An arginine on the target, a bacterial helicase, lay in the middle of the modelled binding site, where both helices of a 65-residue minibinder reached it. The structures and the direction of every binding change came from computation, and none was checked by experiment.

Target sequence: MNRKIVLDLETQKELSEVGGHQNLHLLKVSVVGIYDYSDGKYKAFEEKEIPQLEEILREASLIIGFNHKRFDFPVLQPYLSLDLGEVPYLDIMEEFVKARAHRIGLDNLARATLGEGKSGSGLEALRLYRIGDMQRLKDYCLDDVRLTKELYEYGIKNKRLYYTSHSLFAMGKETISVSWA

Starting binder: MNFLDLSEEEMKELKKSIRLELYDNDEEIFGNLSDDQLNKVHEKVAFALDVLFAEYLIQKRKREQ

This is the structural model for those sequences.
């Protein structure tokens, strides 16, 4: 089965609360958002619903995300018996680094490529979780899933993404080439 | 071999190598920085390497005069 999944998550805690990137497993999930290509639907899972998410991930042929190999996977892994390290992935941040050898933000790529950026910040997601507004938290998370999905689809169709460079030699809108399947 | 003996292609590969070394180690070295802060560190390092590359180009042209 060829089941592609776009994935993003939000956390209950911020990095400063857990002592940094060495302790991503301590951040805890507030919500996981996905786009499931098998049925064309966006889906959201609260922490207690991760067992249902795991059933989908066991069938995943590819997990698409943004910086998810280095961030979302370590945060999510403690909830799963599945080893996420065994599942094929496409990380758009990693693909950008392969081309330009530096990090880039999702908002930068989305604005330059799609003409629209993120609707909120990680601080807003934490606030929504803390006040218990789970519906708005899900909507926020799924908007980032949508941007990631649209970047993936743009790259598939056009074989490139755009970004805004602050380089001394190339200030402004630049491209990277991608060869995704 | 001095720095000016490197070809332009070799200098570009050196810049890329330095940037990748940062990416491979940034979370360990800067473990408490947010993603936005790490992105900023990368931006600053990339700019500094561009400044050095500009100076390399200037000095290479002077040597070829």
């Amino acid at each position: 089965m060829n089941r592609k999944i776009v994935l993003d998550l939000e956390t209950q805690k911020e990095l400063s609360e857990v002592g940094g990137h060495q302790n991503l497993h301590l951040l805890k999930v507030s919500v996981v958002g996905i786009y499931d290509y098998s049925d064309g639907k966006y889906k959201a899972f609260e922490e207690k619903e991760i067992p249902q998410l795991e059933e989908i991930l066991r069938e995943a042929s590819l997990i698409i995300g943004f910086n998810h190999k280095r961030f979302d996977f370590p945060v999510l892994q403690p909830y799963l018996s599945l080893d996420l390290g065994e599942v094929p992935y496409l990380d758009i941040m990693e693909e950008f680094v392969k081309a330009r050898a530096h990090r880039i933000g999702l908002d930068n790529l989305a604005r330059a490529t799609l003409g629209e950026g993120k609707s909120g910040s990680g601080l807003e997601a934490l606030r929504l979780y803390r006040i218990g507004d789970m519906q708005r938290l899900k909507d926020y998370c799924l908007d980032d899933v949508r941007l990631t999905k649209e970047l993936y689809e743009y790259g598939i169709k056009n074989k490139r993404l755009y970004y805004t460079s602050h380089s001394l030699f190339a200030m402004g809108k630049e491209t990277i080439s991608v060869s995704w399947a | 071999m001095n720095f000016l003996d490197l070809s332009e292609e070799e200098m570009k590969e050196l810049k890329k190598s330095i940037r990748l070394e940062l990416y491979d180690n940034d979370e360990e070295i800067f473990g408490n920085l947010s993603d936005d802060q790490l992105n900023k560190v990368h931006e600053k390092v990339a700019f500094a390497l561009d400044v050095l590359f500009a100076e390399y180009l200037i000095q290479k042209r002077k040597r070829e005069q």

Every swap was made in the binder, and each variant was compared with the parent sequence, meaning the best design up to that point.

Glycine 31 to proline ranked better and was carried forward. This loop residue kept its backbone-to-backbone hydrogen bond with target His21 but gave up another bond to it, while binder Asp35 gained one to target Asn67. Proline may have stiffened the loop in a useful shape.

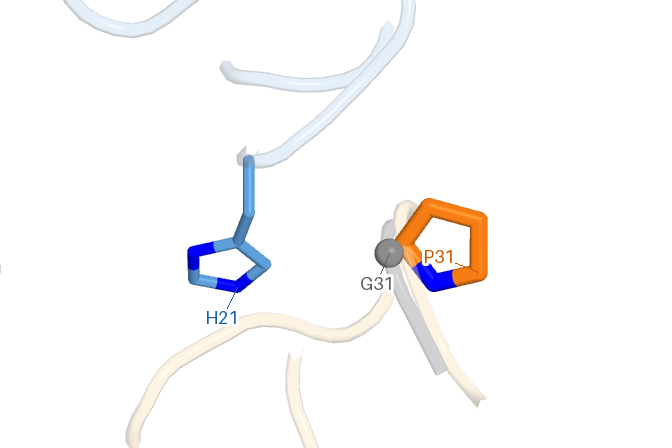
Glycine 31 to proline beside target His21, with the old side chain gray, the new one orange and the target blue. Only one of the repeated predictions is pictured each time, with dashes for its possible hydrogen bonds; the text follows the consensus of the predictions, so the two can differ.

Asparagine 32 to glutamine was predicted to be neutral and was not kept. This loop position traded a hydrogen bond to the backbone of target Gly20 for glancing contact with target Leu15, Ser16, Gly19 and Gly20, suggesting that the bond was worth little.

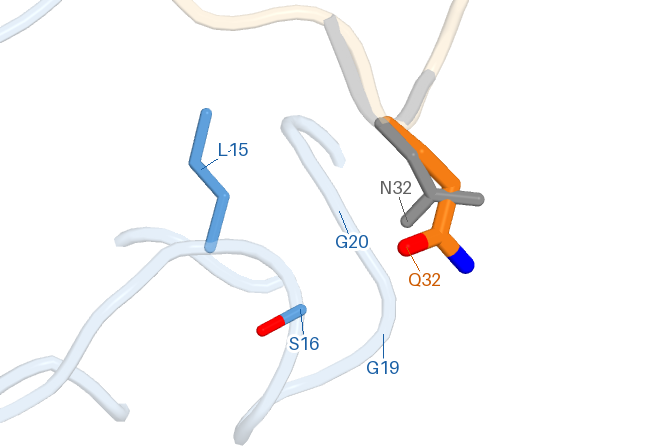
Asparagine 32 to glutamine near target Leu15, Ser16, Gly19 and Gly20.

Glutamate 27 to aspartate with proline 31 to aspartate ranked far worse. In the first helix, the shorter Asp27 still met target His21 but lost the salt bridge to target Arg70. Asp31 kept the backbone bond to His21, while binder His42 slipped off target His102. Losing proline's rigidity may have contributed, but the swaps were not separated.

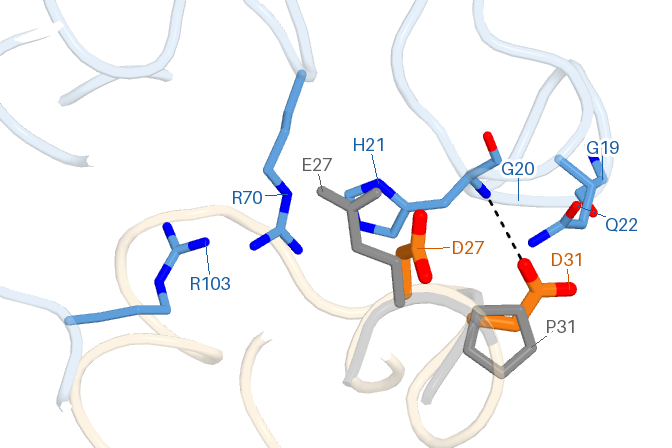
Proline 31 and glutamate 27, each to aspartate, with target His21, Arg70 and Arg103.

Leucine 33 to proline plus phenylalanine 53 to tyrosine was strongly disfavored by the calculation. Tyr53, in the second helix, lay against target Phe169 as before. In the loop, however, binder positions 31 and 33 both lost their backbone hydrogen bonds to target His21. Proline has no amide hydrogen and restricts the backbone, so it plausibly distorted the loop here.

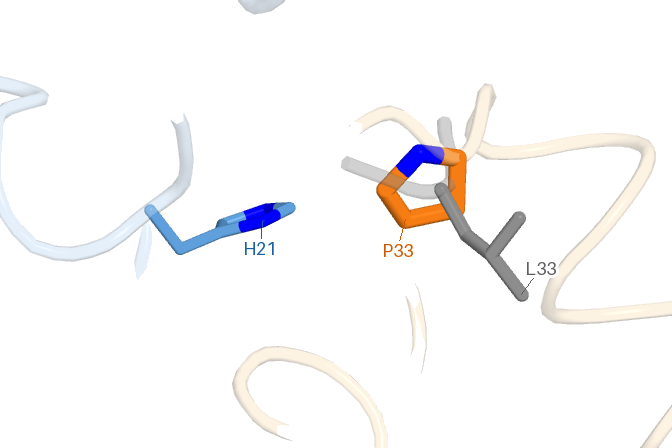
Leucine 33 to proline next to target His21.

Glutamate 27 to glutamine, asparagine 39 to methionine, valine 51 to leucine and alanine 54 to isoleucine together gave a poorer predicted binder. Along the second helix, Met39, Leu51 and Ile54 rested on target Ile104, Leu168 and Phe169, respectively. Position 27 lost its salt bridge, and binder positions 39 and 42 lost hydrogen bonds to target Arg103. The added hydrophobic contact apparently did not repay the polar losses.

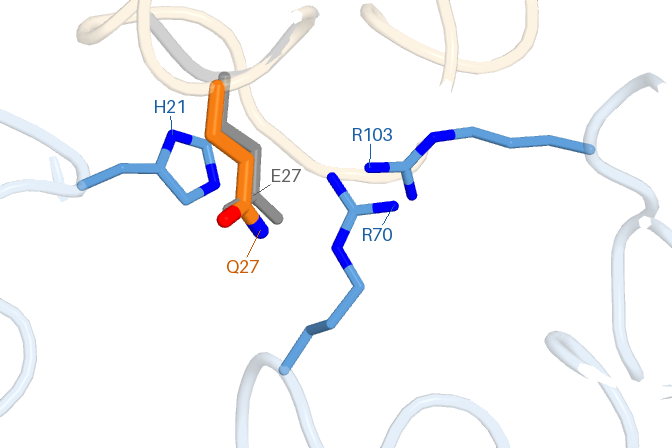
Glutamate 27 to glutamine among target His21, Arg70 and Arg103.

The variant combining aspartate 26 to glutamine, glutamate 27 to isoleucine, phenylalanine 47 to tryptophan and aspartate 50 to leucine ranked far worse. It removed the acids that had paired with target Arg70 and the one that had hydrogen-bonded to target Ser167 and Leu168. The binder could not be placed reliably, so its new contacts were unknown.

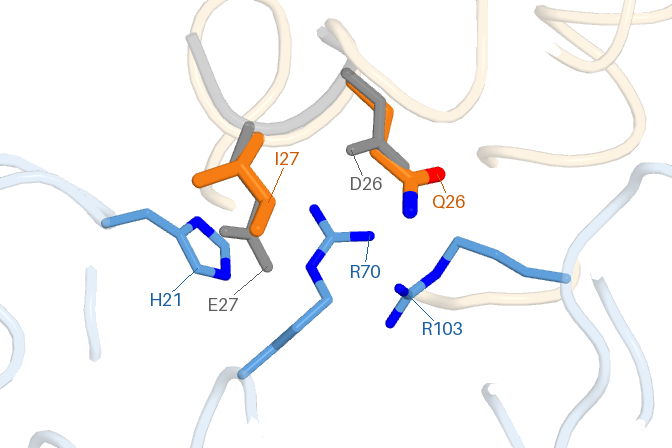
Glutamate 27 to isoleucine and aspartate 26 to glutamine, with target His21, Arg70 and Arg103.

Aspartate 26 to asparagine with aspartate 35 to glutamate was predicted to be deleterious. Glu35, early in the second helix, preserved the links to target Asn67 and Arg103 and also reached target Phe71. Uncharged Asn26, in the first helix, lost the salt bridge to target Arg70, which seemed the likelier cost.

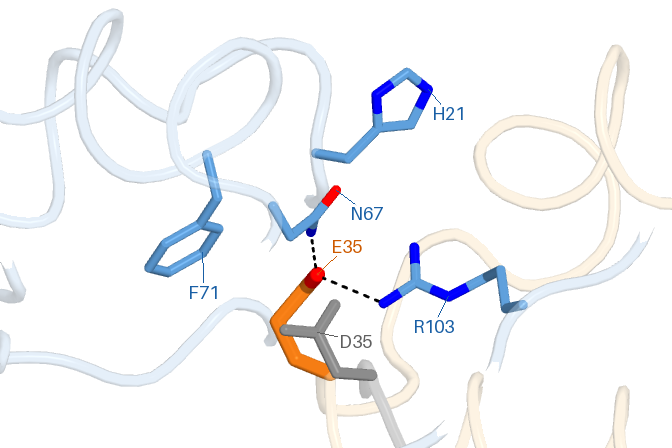
Aspartate 35 to glutamate with target His21, Asn67, Phe71 and Arg103.

Glutamate 43 to threonine ranked about the same, leaving the parent sequence unchanged. From the second helix, glutamate had leaned on target His166 and hydrogen-bonded to it, whereas threonine only grazed it. That contact appeared dispensable.

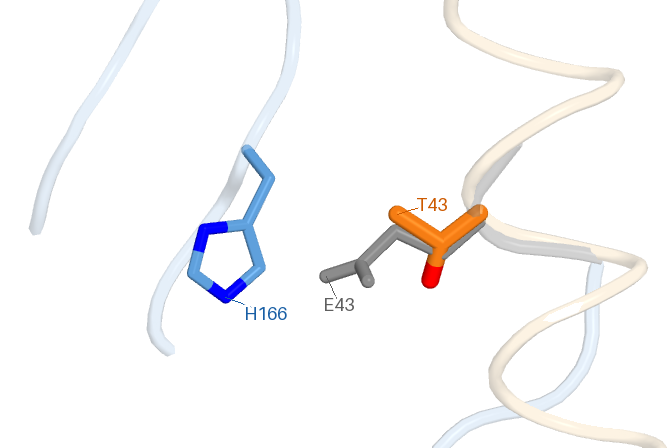
Glutamate 43 to threonine beside target His166.

Aspartate 50 to tryptophan was disfavored. The ring covered target Ser167, Leu168 and Phe169 but lacked aspartate's hydrogen bonds to the serine and the leucine backbone. Farther along the second helix, binder Phe53 and Ala54 came away from Phe169, as though the bulky ring had crowded them out.

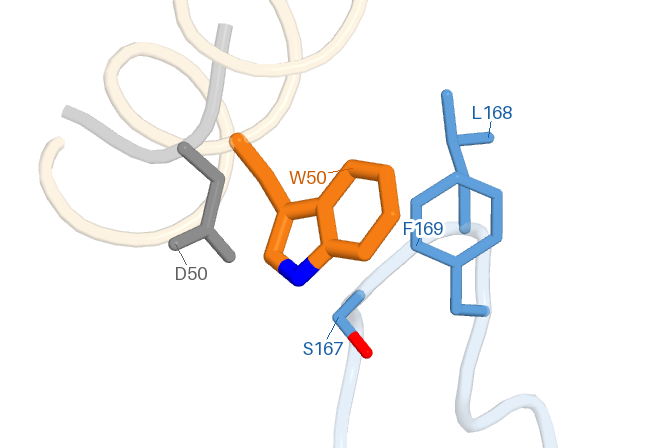
Aspartate 50 to tryptophan against target Ser167, Leu168 and Phe169.

Swapping aspartate 26 to serine, glutamate 27 to aspartate, glutamate 43 to tryptophan and alanine 54 to methionine produced a much poorer predicted binder. Asp27 still paired with target Arg70, but Ser26 made no lasting contact. Trp43 lay on target His166 without glutamate's hydrogen bond, and Met54 extended to target Leu168. Binder His42 and Asp50 also lost bonds to the target backbone, so several polar losses probably added up.

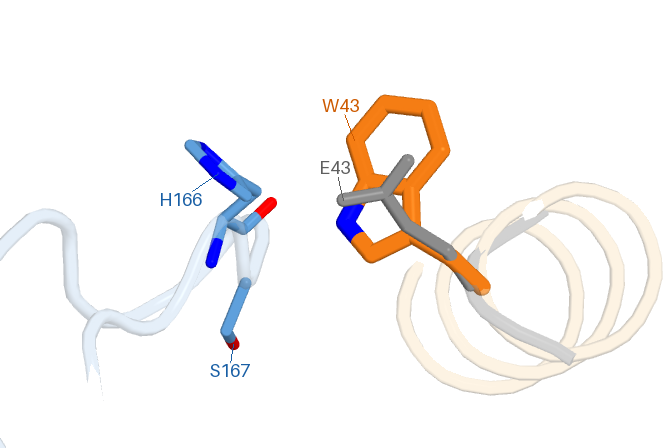
Glutamate 43 to tryptophan near target His166 and Ser167.

Arginine 19 to phenylalanine with histidine 42 to tyrosine ranked worse. Phe19, in the first helix, touched target His102 as well as Ala101. Tyr42, in the second, stayed against target His102 and Arg103 but lost the hydrogen bond to the arginine's backbone, perhaps because its hydroxyl sat too far out.

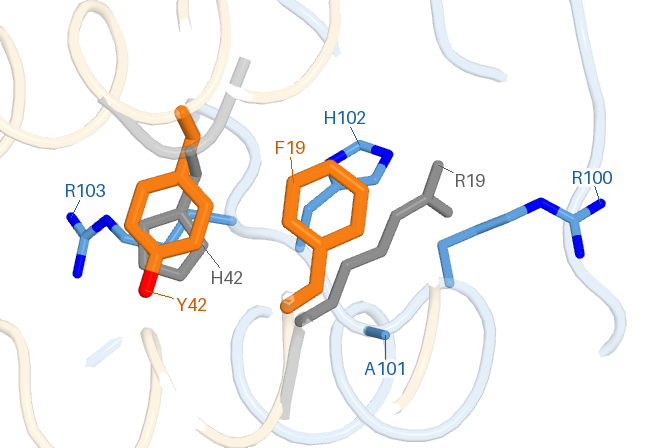
Arginine 19 to phenylalanine and histidine 42 to tyrosine, along target Arg100 through Arg103.

Asparagine 32 to phenylalanine with aspartate 35 to glutamate was favored, and this variant became the parent sequence. Phe32 gave up the hydrogen bond to target Gly20 and settled over target Ser16, Gly19 and Gly20, where glycines leave the backbone open to a flat ring. Glu35 again added target Phe71 while keeping its polar partners. Since Glu35 had also appeared in a poorer variant, its own contribution was uncertain.

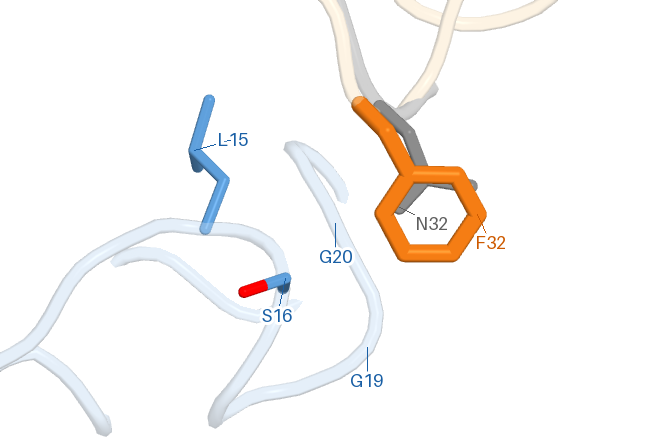
Asparagine 32 to phenylalanine by target Leu15, Ser16, Gly19 and Gly20.

Phenylalanine 32 to aspartate was predicted to be deleterious. Aspartate left target Ser16 and only brushed target Gly19 and Gly20. This single swap supported the idea that the patch suited a broad nonpolar face better than a small charged group.

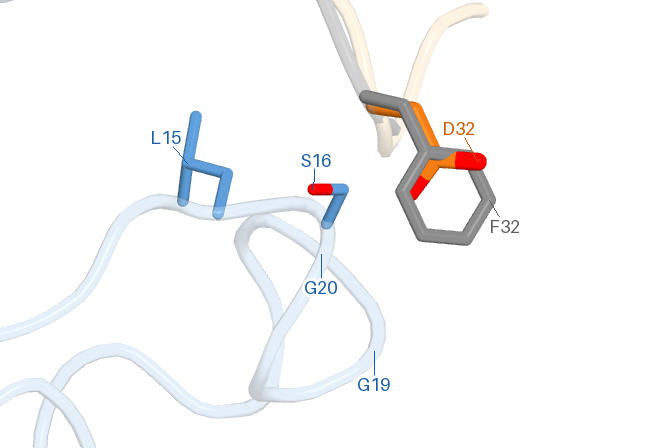
Phenylalanine 32 to aspartate by target Leu15, Ser16, Gly19 and Gly20.

Methionine 11 to phenylalanine, arginine 19 to asparagine, glutamate 27 to glycine and histidine 42 to glutamine were jointly predicted to be beneficial, and all entered the parent sequence. Position 11 had no stable contact before or after. Asn19 stayed on target Ala101 and His102 while removing a positive charge near target Arg100, possibly easing repulsion. Gln42 preserved the bond to the target Arg103 backbone, and binder Glu43 gained one to the target Gly105 backbone. Gly27 gave up the salt bridge to target Arg70, so that pairing was not essential here. No single swap could be credited.

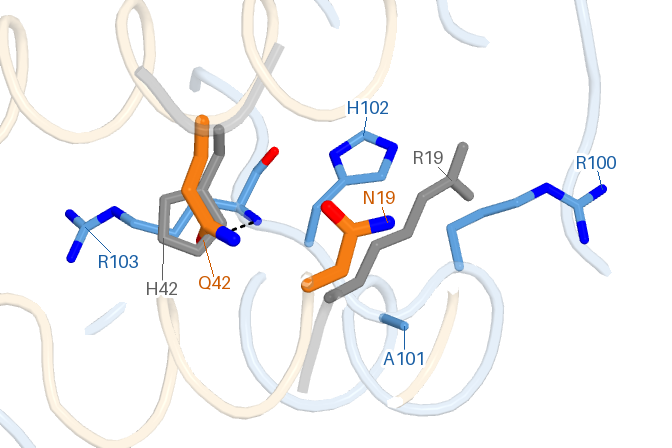
Histidine 42 to glutamine and arginine 19 to asparagine, along target Arg100 through Arg103.

With tyrosine 23 to tryptophan, aspartate 26 to serine, alanine 46 to threonine and phenylalanine 47 to threonine, the design ranked far worse. Trp23, in the first helix, reached target Met93 and Glu94 but left target Arg103, and Ser26 lost the salt bridges to target Arg70 and Arg103. In the second helix, Thr46 came off target His102, while Thr47 bonded to the target His166 backbone. A looser hold on the arginines was one plausible cause.

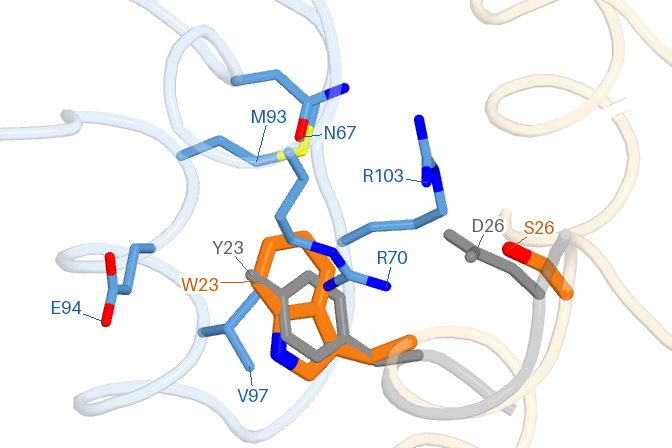
Tyrosine 23 to tryptophan and aspartate 26 to serine, with target Arg70, Met93, Glu94, Val97 and Arg103.

Glycine 27 to tyrosine plus asparagine 39 to tyrosine made a poorer predicted binder. Tyr27 gained contact with target His21, Arg70 and Asn67. Tyr39 exchanged a hydrogen bond to target Arg103 for one to target Asn108. Elsewhere, binder Glu43 lost its bond to target Gly105, while binder Asp50 regained its earlier ones. These mixed changes did not clearly explain the result.

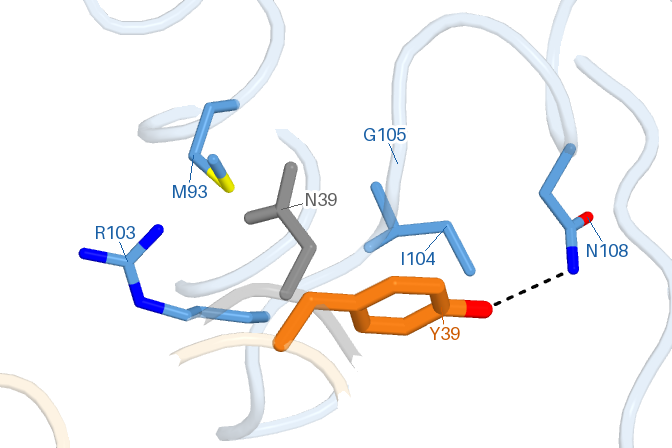
Asparagine 39 to tyrosine among target Arg103, Ile104, Gly105 and Asn108.

The combination of tyrosine 23 to tryptophan, aspartate 26 to tryptophan, glutamate 35 to glycine and phenylalanine 47 to asparagine was heavily disfavored. Trp23 kept tyrosine's contacts, and Asn47 still touched target His166. However, positions 26 and 35 lost their salt bridges, Gly35 no longer reached target His21, Asn67 or Phe71, and binder Gln42 lost its bond to the target Arg103 backbone. Stripping the acids away from the arginines probably mattered most.

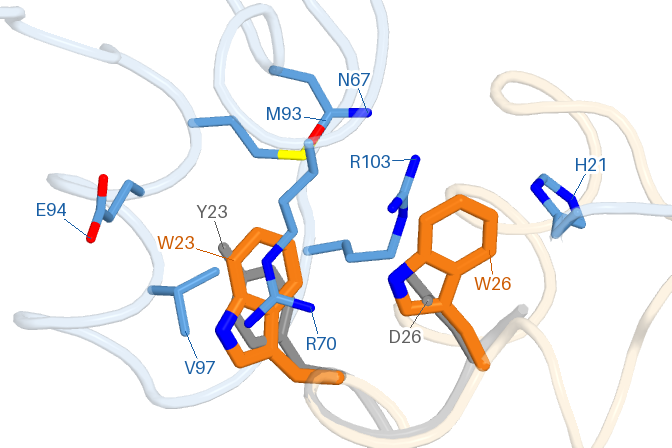
Tyrosine 23 and aspartate 26, each to tryptophan, with target Arg70, Met93, Val97 and Arg103.

The best design overall carried Phe11, Asn19, Gly27, Pro31, Phe32, Glu35 and Gln42. It ranked far better than the start, and its interface was predicted with confidence.

Final binder: MNFLDLSEEEFKELKKSINLELYDNDGEIFPFLSEDQLNKVQEKVAFALDVLFAEYLIQKRKREQ

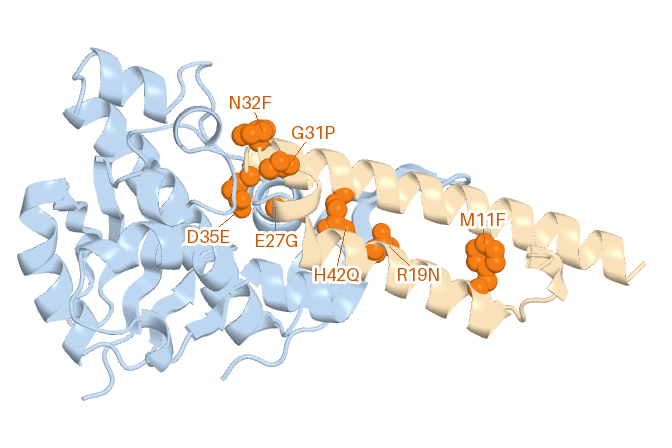
The whole final complex, with the target pale blue, the binder pale orange and side chains that differ from the start as orange spheres.

The predictions favored a binder built around target Arg103 and Arg70. That meant acids at binder positions 26 and 35, Tyr23 and Leu38 lying against Arg103, and moderately sized polar side chains at 39 and 42 hydrogen-bonding to it. In the binder loop, they favored proline at 31, intact backbone bonds to target His21, and an aromatic ring at 32 over the target's glycines. A neutral residue at binder position 19 and glycine at 27 were compatible with improvement, though neither was tested alone.

The calculation disfavored aspartate at binder position 32 and tryptophan at 50. Variants that removed Asp26, put proline at 33, or placed bulky residues at 39 or 42 also ranked worse, always alongside other swaps. Around the arginines, extra bulk generally did not make up for lost polar contacts in these predictions.